# Side-chain swaps in a nanobody directed at a UPF0033 domain-containing protein

The target is a UPF0033 domain-containing protein: MTTDTTTIQVHQELDVRGLNCPMPLVKARQAIVKLDVGQVLKVISTDRGSVKDFQGWTKAANNVTLLAQSEAPGPDGKTLYLHYVQRTK

The starting nanobody, numbered sequentially along its chain, is: QVQLQESGGGLVQAGGSLRLSCAASERLSSIDAIGWYRQAPGKEREFVATIFWDGLTFYADSVKGRFTISRDNAKNTVYLQMNSLKPEDTAVYYCAAVALEYDDFYMYWGQGTQVTVSS

Here is the predicted structure of the unmutated complex.
């Protein structure tokens, strides 16, 4: 995964901070089907496990692509795990 | 509201196998994710495995390759096949389901079933 996300046009953000597996993925999967094809969902998580979960989801599913993942410092000192998912079908 | 009933727990020797069952009160197709969590004495509850409504599965690293989650939609039942069991797998295993209610997701828990792996 690249960490260069400054050029990605984001169409919707989903804040799942404080939620643990499987909730970030459950909410992201519901949010993605509400987007138009081609649109990008930015998911903001504090769960380190979400990194592998989003990779697993987007590899197995045929309607999404994982464009990027990155980490950022959060306002409370917790690491943010950012997932950029594009709806493809 | 989703009601969950676990079964299949018990005592097993290290290296052995056990299959847990979780019967749901709702059709599995109306449940967004259903899976297993465990809590050992003195530890926090941890994720084990989940299966989504479309059949996609996820596993904790500590059980990957040894545990398999599956489902039988006709019986509204999810299974956890546990192979190559280790004493470290000893815990109360909880079935949990995530379902959308109105405009938010809720998590529903079973009562738990004890799994004890002896050396």
């Amino acid at each position: 995964m690249t960490t260069d996300t400054t050029t990605i046009q984001v169409h919707q953000e989903l804040d799942v901070r404080g939620l643990n597996c499987p909730m970030p993925l459950v909410k992201a999967r519901q949010a993605i089907v509400k987007l138009d094809v081609g649109q990008v969902l930015k998911v903001i998580s504090t769960d380190r496990g979400s990194v592998k979960d989003f990779q697993g989801w987007t590899k197995a599913a045929n309607n999404v692509t994982l464009l990027a993942q990155s980490e950022a410092p959060g306002p409370d000192g917790k690491t943010l795990y950012l997932h950029y998912v594009q709806r493809t079908k | 509201q989703v009601q969950l009933q676990e079964s299949g727990g018990g005592l097993v020797q290290a290296g052995g196998s056990l299959r847990l069952s979780c019967a749901a009160s709702e059709r599995l197709s109306s449940i967004d994710a259903i899976g297993w969590y465990r809590q050992a004495p003195g530890k926090e509850r941890e994720f084990v495995a989940t299966i989504f409504w479309d059949g996609l599965t996820f596993y904790a690293d500590s059980v990957k390759g040894r545990f398999t989650i599956s489902r039988d939609n006709a019986k509204n039942t999810v299974y956890l096949q546990m192979n190559s069991l280790k004493p470290e797998d000893t815990a109360v295993y909880y079935c949990a389901a995530v379902a959308l209610e109105y405009d938010d997701f809720y998590m529903y828990w079973g009562q738990g079933t004890q799994v004890t792996v002896s050396s």

All structures and outcomes here are computed rather than measured, with each design judged by the score of its predicted interface.

## F58->L and L100->Y

The first design combines F58->L in CDR2 with L100->Y in CDR3, and is predicted to strengthen binding. The binder's F58 lies against target residues L25, D53, G56 and W57, whereas the smaller leucine reaches only L25 and D53. Tyrosine at position 100 merely grazes the target's Q30, as leucine does. Elsewhere, the binder's framework residue D61 adds packing to its salt bridge with target K52. These contacts do not clearly explain the gain or assign it to either swap. The design becomes the baseline.

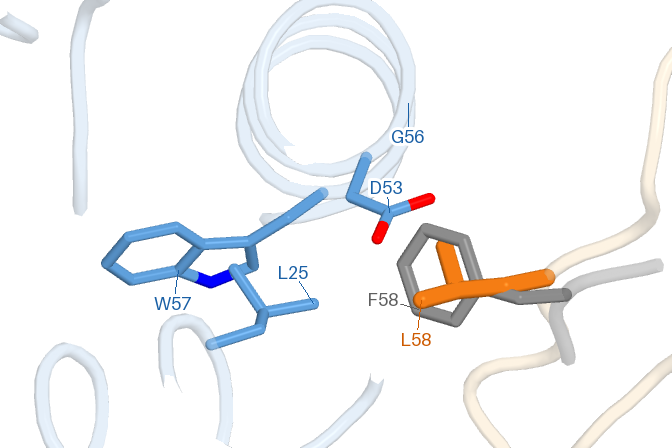
F58->L beside target L25, D53, G56 and W57, with the old side chain in gray, the new one in orange and target residues in blue. These views use one predicted model apiece and draw its polar contacts as dashes; only those that persist from model to model count as bonds in the text.

## D54->Y and F105->T

With D54->Y in CDR2 and F105->T in CDR3, predicted affinity is far lower. In the baseline, binder D54 forms a salt bridge with target R29, and the ring of F105 covers M23, V26, K27 and Q30 on the same target helix. The new complex cannot be modelled with confidence, so its contacts are unknown. Tyrosine lacks the charge and threonine the broad nonpolar face, which suggests that two anchors are lost together. The baseline stays.

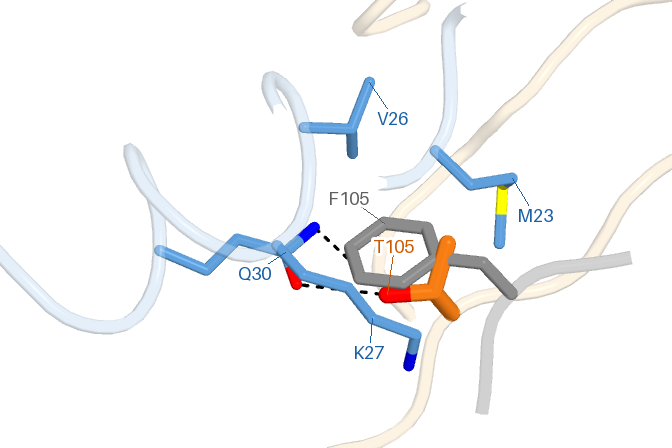
F105->T, shown with target residues M23, V26, K27 and Q30.

## D54->Y and L58->N

Pairing D54->Y with L58->N gives a design that is inferior by the score. Position 54 trades its salt bridge to target R29 for packing against L25, W57 and A60. The binder's N58 leaves target L25, meets C21 and hydrogen-bonds to D53. Nearby contacts shift too: binder D32 takes up the bridge to R29, while binder F52 loses R29 and L56 loses target W57. The new interactions apparently fail to repay the old ones, and neither swap is kept.

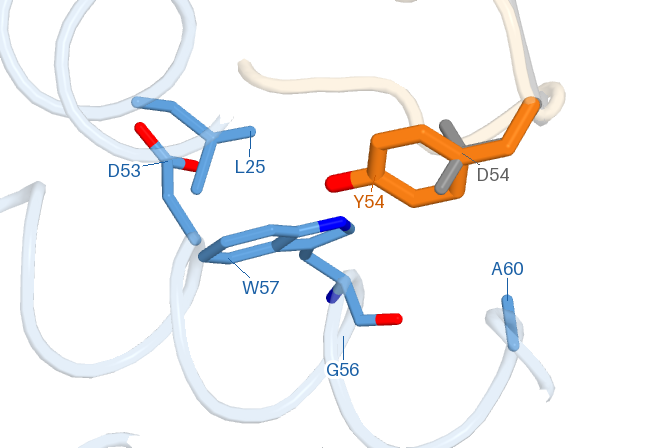
D54->Y near target L25, D53, G56, W57 and A60, with the old binder laid onto the new pose.

## F52->Y and M107->A

Together, F52->Y in CDR2 and M107->A in CDR3 are predicted to weaken binding greatly. Tyrosine retains the phenylalanine's contacts with target L25, V26 and R29, while alanine gives up the methionine's faint touch on target P22 and M23. So small a change in contacts leaves the size of the loss unexplained. A hydroxyl may be costly to bury against nonpolar residues, or methionine may support the CDR3 loop. Both swaps are discarded.

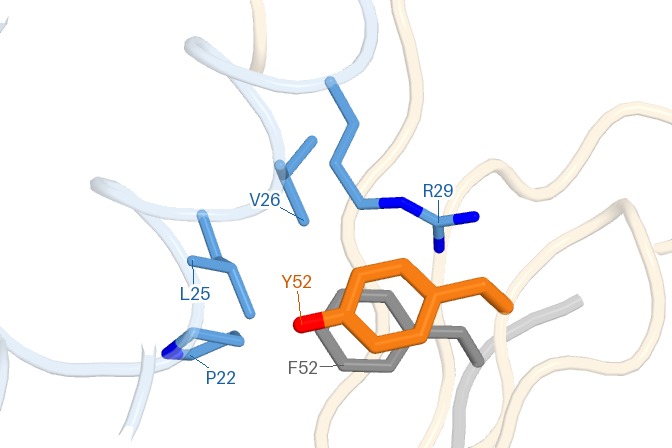
F52->Y among target residues P22, L25, V26 and R29.

## D54->W and D104->Y

The design carrying D54->W in CDR2 and D104->Y in CDR3 is far inferior by the score. The two binder aspartates pair with target R29 and K27, respectively. Tryptophan still rests against R29 but cannot balance its charge, and tyrosine finds no lasting partner. Packing is also redistributed, with binder A33 and F52 gaining target P22 and binder L58 losing L25. Removing two salt bridges to a basic helix is the likely cost. The baseline is unchanged.

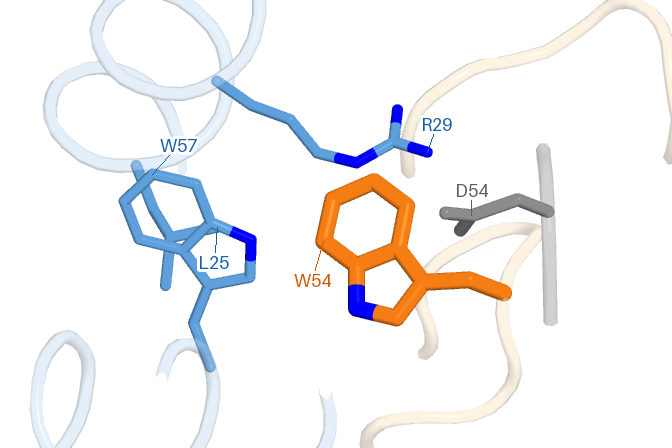
D54->W with the target's L25, R29 and W57.

## L56->R and F105->S

Introducing L56->R in CDR2 alongside F105->S is predicted to impair binding severely. The baseline's L56 sits against target R29 and W57, and its F105 spans target M23, V26, K27 and Q30. No reliable placement emerges for the variant. Arginine would plausibly bring a positive charge close to R29, and serine is too small and polar to stand in for a phenyl ring, but either could dominate. Neither is carried forward.

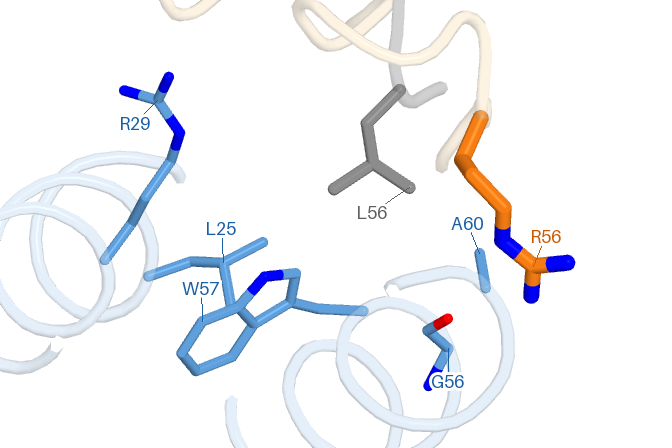
L56->R and target residues L25, R29, G56, W57 and A60.

## W53->Y and L56->F

Predicted affinity is higher with the CDR2 swaps W53->Y and L56->F. Where the binder's leucine touches target R29 and W57, phenylalanine extends across L25, G56, W57 and A60, linking two helices. The target's small glycine and alanine probably leave a shallow surface that suits a flat ring. Binder Y53 has less contact with R29 than tryptophan does, and binder T50 gains target P22. The wider packing of F56 is the likelier source of the gain, although it is not isolated. Both swaps enter the baseline.

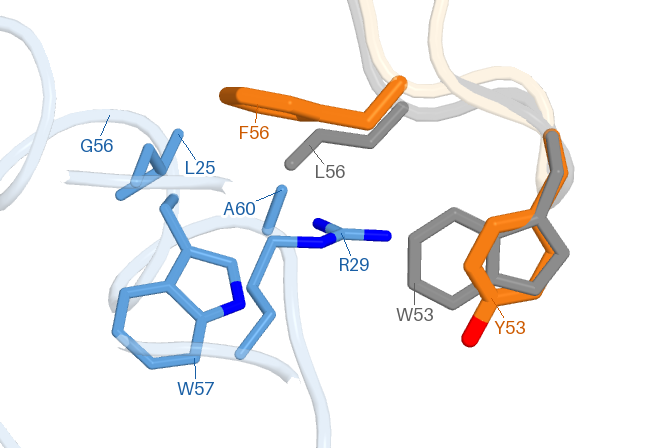
L56->F and W53->Y, drawn with target L25, R29, G56, W57 and A60.

## F56->D and D104->E

Against this baseline, F56->D with D104->E is predicted to weaken binding sharply. Binder E104 preserves the salt bridge to target K27, and D56 makes a new one to target R29. However, the ring's packing over target L25, G56, W57 and A60 disappears. Another charge pair with an arginine already engaged by binder D54 seems a poor exchange for that nonpolar surface. The swaps are dropped.

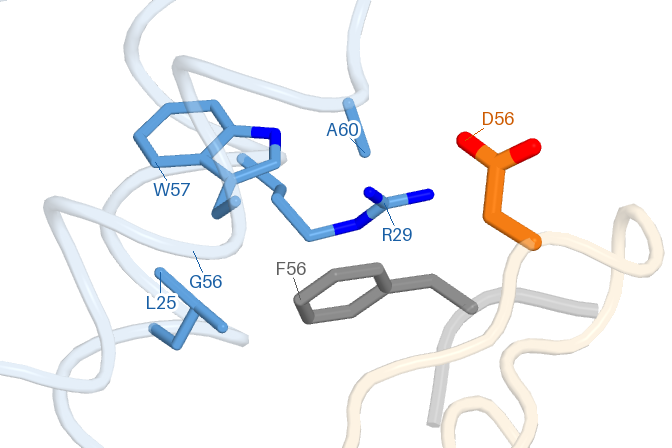
F56->D beside the target's L25, R29, G56, W57 and A60.

## L58->D and Y100->N

Swapping in L58->D and Y100->N leaves predicted affinity much lower. The binder's L58 nestles against target L25 and D53, and aspartate in its place sets one negative charge close to another. At position 100, the tyrosine that now leans on target Q30 gives way to an asparagine that scarcely reaches it. Repulsion from D53 is a plausible main cause, with reduced packing perhaps adding to it. The baseline holds.

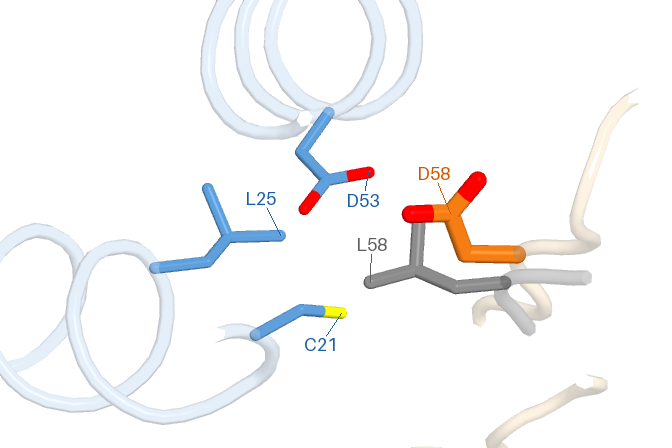
L58->D with target residues C21, L25 and D53.

## F56->P and Y100->F

By the score, the combination of F56->P and Y100->F is far inferior. Binder F100 maintains the contact with target Q30. Proline at position 56, in contrast, only brushes target R29 and leaves L25, G56, W57 and A60 uncovered. That loss probably accounts for much of the result, and proline's constrained backbone may also distort CDR2. Neither swap is retained.

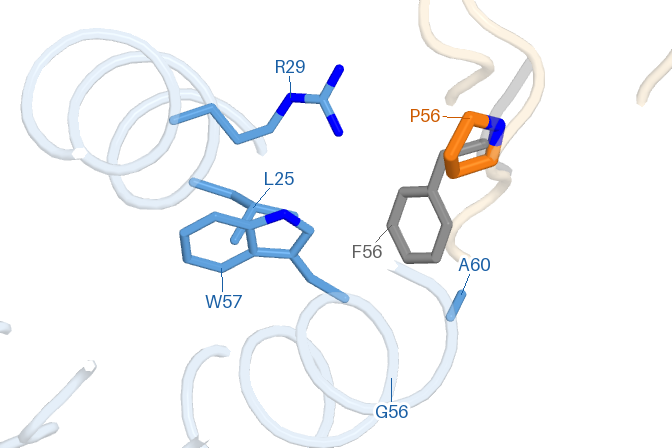
F56->P, shown against target L25, R29, G56, W57 and A60.

## D54->W and F105->V

A large fall in predicted affinity follows D54->W and F105->V. Valine keeps target M23 and V26 but falls short of K27 and Q30, and binder D104 loses its salt bridge to K27. Tryptophan replaces the bridge to target R29 with packing, although binder D32 now pairs with that arginine. Nonpolar character without sufficient reach may be inadequate at position 105, though the two effects cannot be separated. The design is set aside.

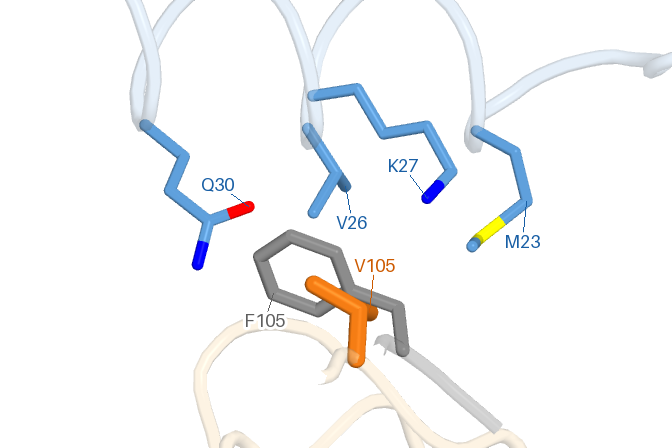
F105->V alongside target M23, V26, K27 and Q30.

## F56->Y and Y100->F

The reciprocal swaps F56->Y and Y100->F are predicted to impair binding. Binder Y56 hydrogen-bonds to the backbone of target G56 and W57 and still lies against W57 and A60, but no longer meets L25. Binder F100 makes only slight contact with target Q30. New hydrogen bonds need not be a net gain, because their partners must first shed water, and here they may not offset the lost packing. The baseline keeps F56 and Y100.

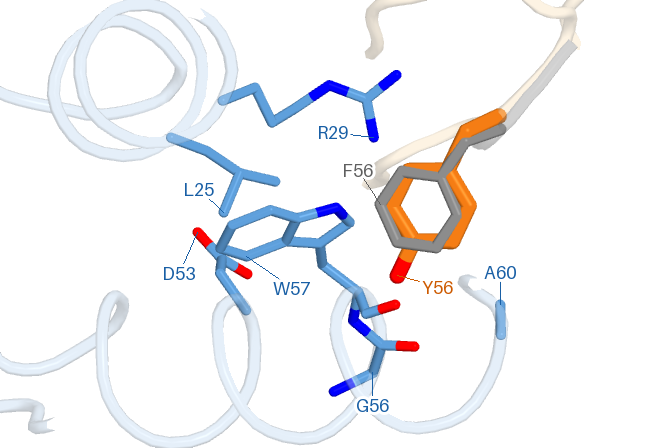
F56->Y among target residues L25, R29, D53, G56, W57 and A60.

## F52->Q and V98->N

With F52->Q in CDR2 and V98->N in CDR3, the design is markedly inferior by the score. Both amides find hydrogen bonds, Q52 to target R29 and N98 to target K27. Yet position 52 loses target L25, position 98 loses V26, and the binder's F56 slips from target G56 and A60. The patch formed by the target's M23, L25 and V26 appears to prefer nonpolar cover to these polar partners. Both swaps are rejected.

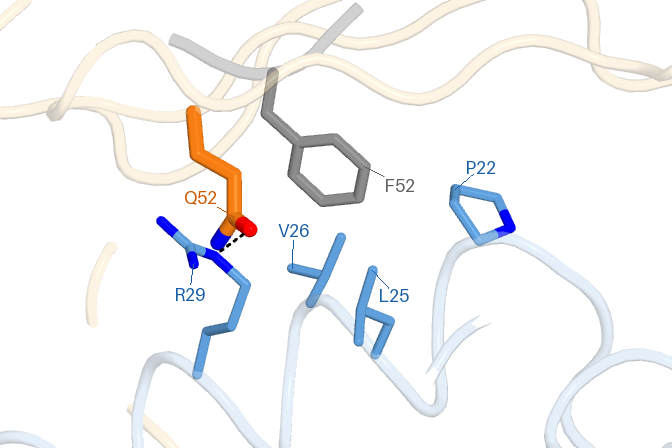
F52->Q near the target's P22, L25, V26 and R29.

## D32->E and V98->I

D32->E in CDR1 and V98->I in CDR3 are together predicted to improve binding. Binder D32 only skims target V26, whereas glutamate, one methylene longer, forms a salt bridge with R29. Isoleucine keeps the valine's contacts with target M23 and V26 and may fill the space more fully. Binder Y37, F47 and L58 all gain contact with target P22, although Y37 loses its hydrogen bond to the backbone of target C21. Either extension could be responsible, and both join the baseline.

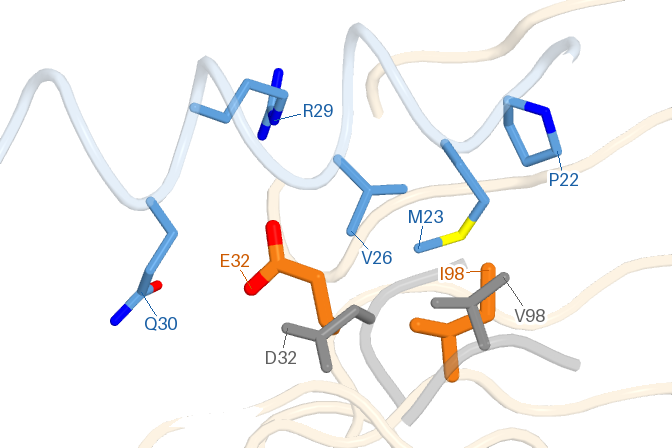
V98->I and D32->E with target residues P22, M23, V26, R29 and Q30.

## F52->Y and I98->W

Predicted binding is much weaker after F52->Y and I98->W. In the baseline, these binder positions converge on target V26, with F52 also covering L25 and R29, and I98 covering M23. The variant's arrangement is too uncertain for contacts to be read. Tryptophan may overfill a space suited to valine or isoleucine, while tyrosine at position 52 again accompanies a large loss. The baseline remains in place.

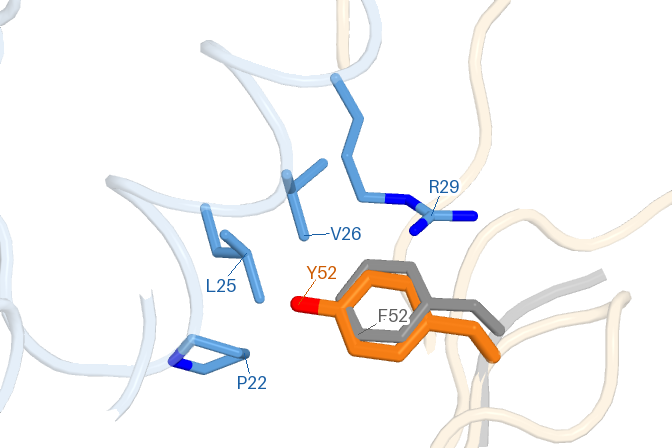
F52->Y, drawn beside target P22, L25, V26 and R29.

## F56->W and D103->E

The design with F56->W in CDR2 and D103->E in CDR3 has lower predicted affinity. Tryptophan meets the same target residues as phenylalanine, namely L25, G56, W57 and A60, and neither acid at binder position 103 engages the target consistently. The visible difference is that binder F52 loses target L25. The larger ring may crowd its neighbour, though an indirect effect of E103 is possible. Neither swap is adopted.

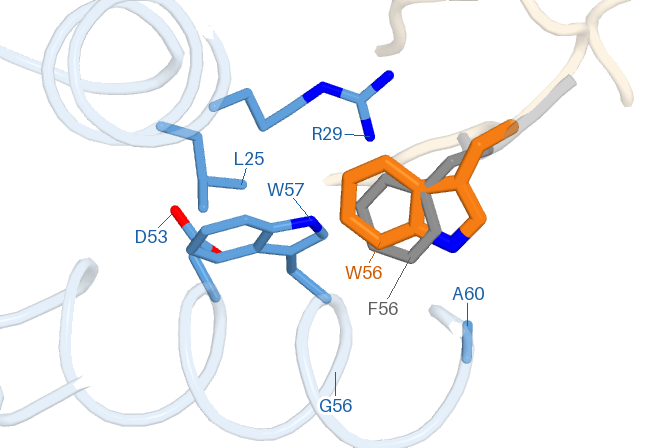
F56->W with the target's L25, R29, D53, G56, W57 and A60.

## F52->P and L58->F

Combining F52->P with the reversion L58->F is predicted to weaken binding substantially. The baseline's F52 covers target L25, V26 and R29, and its L58 fits against target P22, L25 and D53. The model offers no dependable structure for the new complex. Because the starting design accommodates F58, suspicion falls mainly on proline, which removes an aromatic face and may reshape CDR2. The baseline is retained.

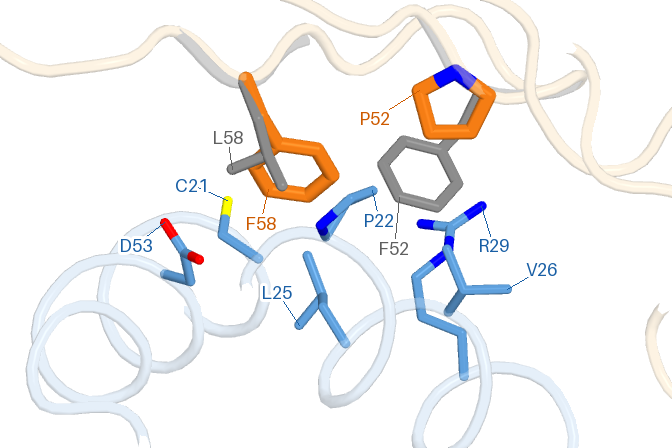
L58->F and F52->P near target C21, P22, L25, V26, R29 and D53.

## D54->T and F56->I

The CDR2 pair D54->T and F56->I proves far inferior by the score. Threonine reduces the salt bridge with target R29 to a glancing contact. Isoleucine only just reaches target W57, A60 and A61, in place of the ring's broad contact with L25, G56, W57 and A60. Charge pairing and shape fit both appear to suffer, even though position 56 stays nonpolar. These swaps are not kept.

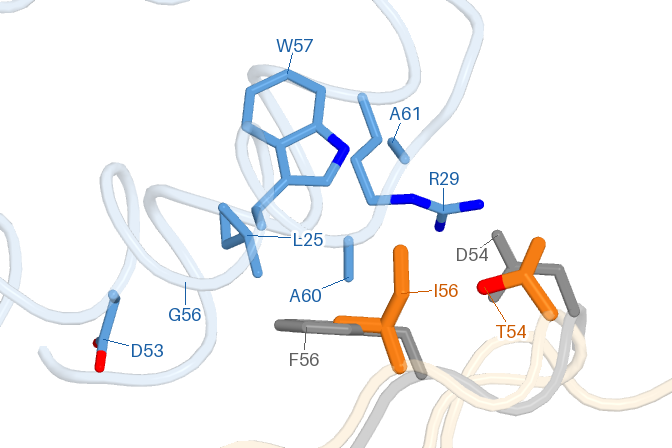
F56->I and D54->T among target L25, R29, D53, G56, W57, A60 and A61.

## D32->E, W53->Y, L56->F, F58->L, V98->I and L100->Y together

The best design overall carries these six swaps. It is far superior to the starting nanobody by the score, and its interface is predicted with confidence.

Its sequence is: QVQLQESGGGLVQAGGSLRLSCAASERLSSIEAIGWYRQAPGKEREFVATIFYDGFTLYADSVKGRFTISRDNAKNTVYLQMNSLKPEDTAVYYCAAIAYEYDDFYMYWGQGTQVTVSS

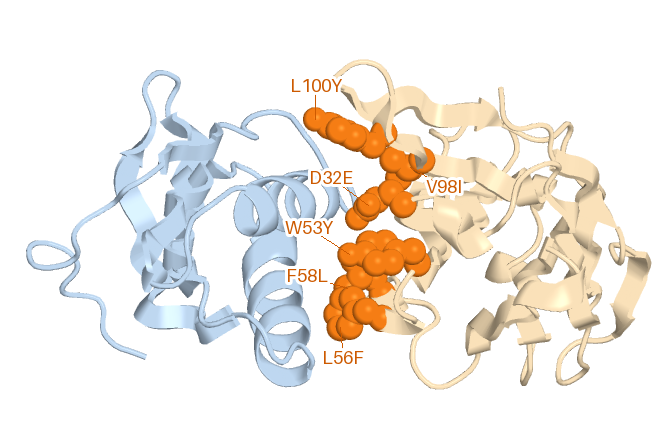
The whole final complex, with the target in pale blue, the binder in pale orange and side chains that differ from the start as orange spheres.

The predictions favor a binder that covers the target's nonpolar helical surfaces and places acids opposite the surrounding basic residues. Binder F52, I98 and F105 gather around target V26, calling for phenyl rings at 52 and 105 and a medium aliphatic side chain at 98. At 56, phenylalanine is the favored residue of those tried for spanning target L25, G56, W57 and A60. Binder Y37, F47, T50 and L58 enclose target P22, while Y100 rests on target Q30 and hydrogen-bonds to K34. Around this core, binder E32 and D54 pair with target R29, D104 with K27, and D61 with K52.

Because the swaps come in pairs, preferences at single positions remain inferences. Within that limit, the predictions argue against removing the binder's acids at 54 and 104, shrinking its rings at 52, 56 and 105, or putting an acid at 58 beside target D53. They also disfavor proline at 52 or 56, tryptophan at 56 or 98, and polar groups at 52, 56 or 98, even where those groups gain a hydrogen bond or salt bridge.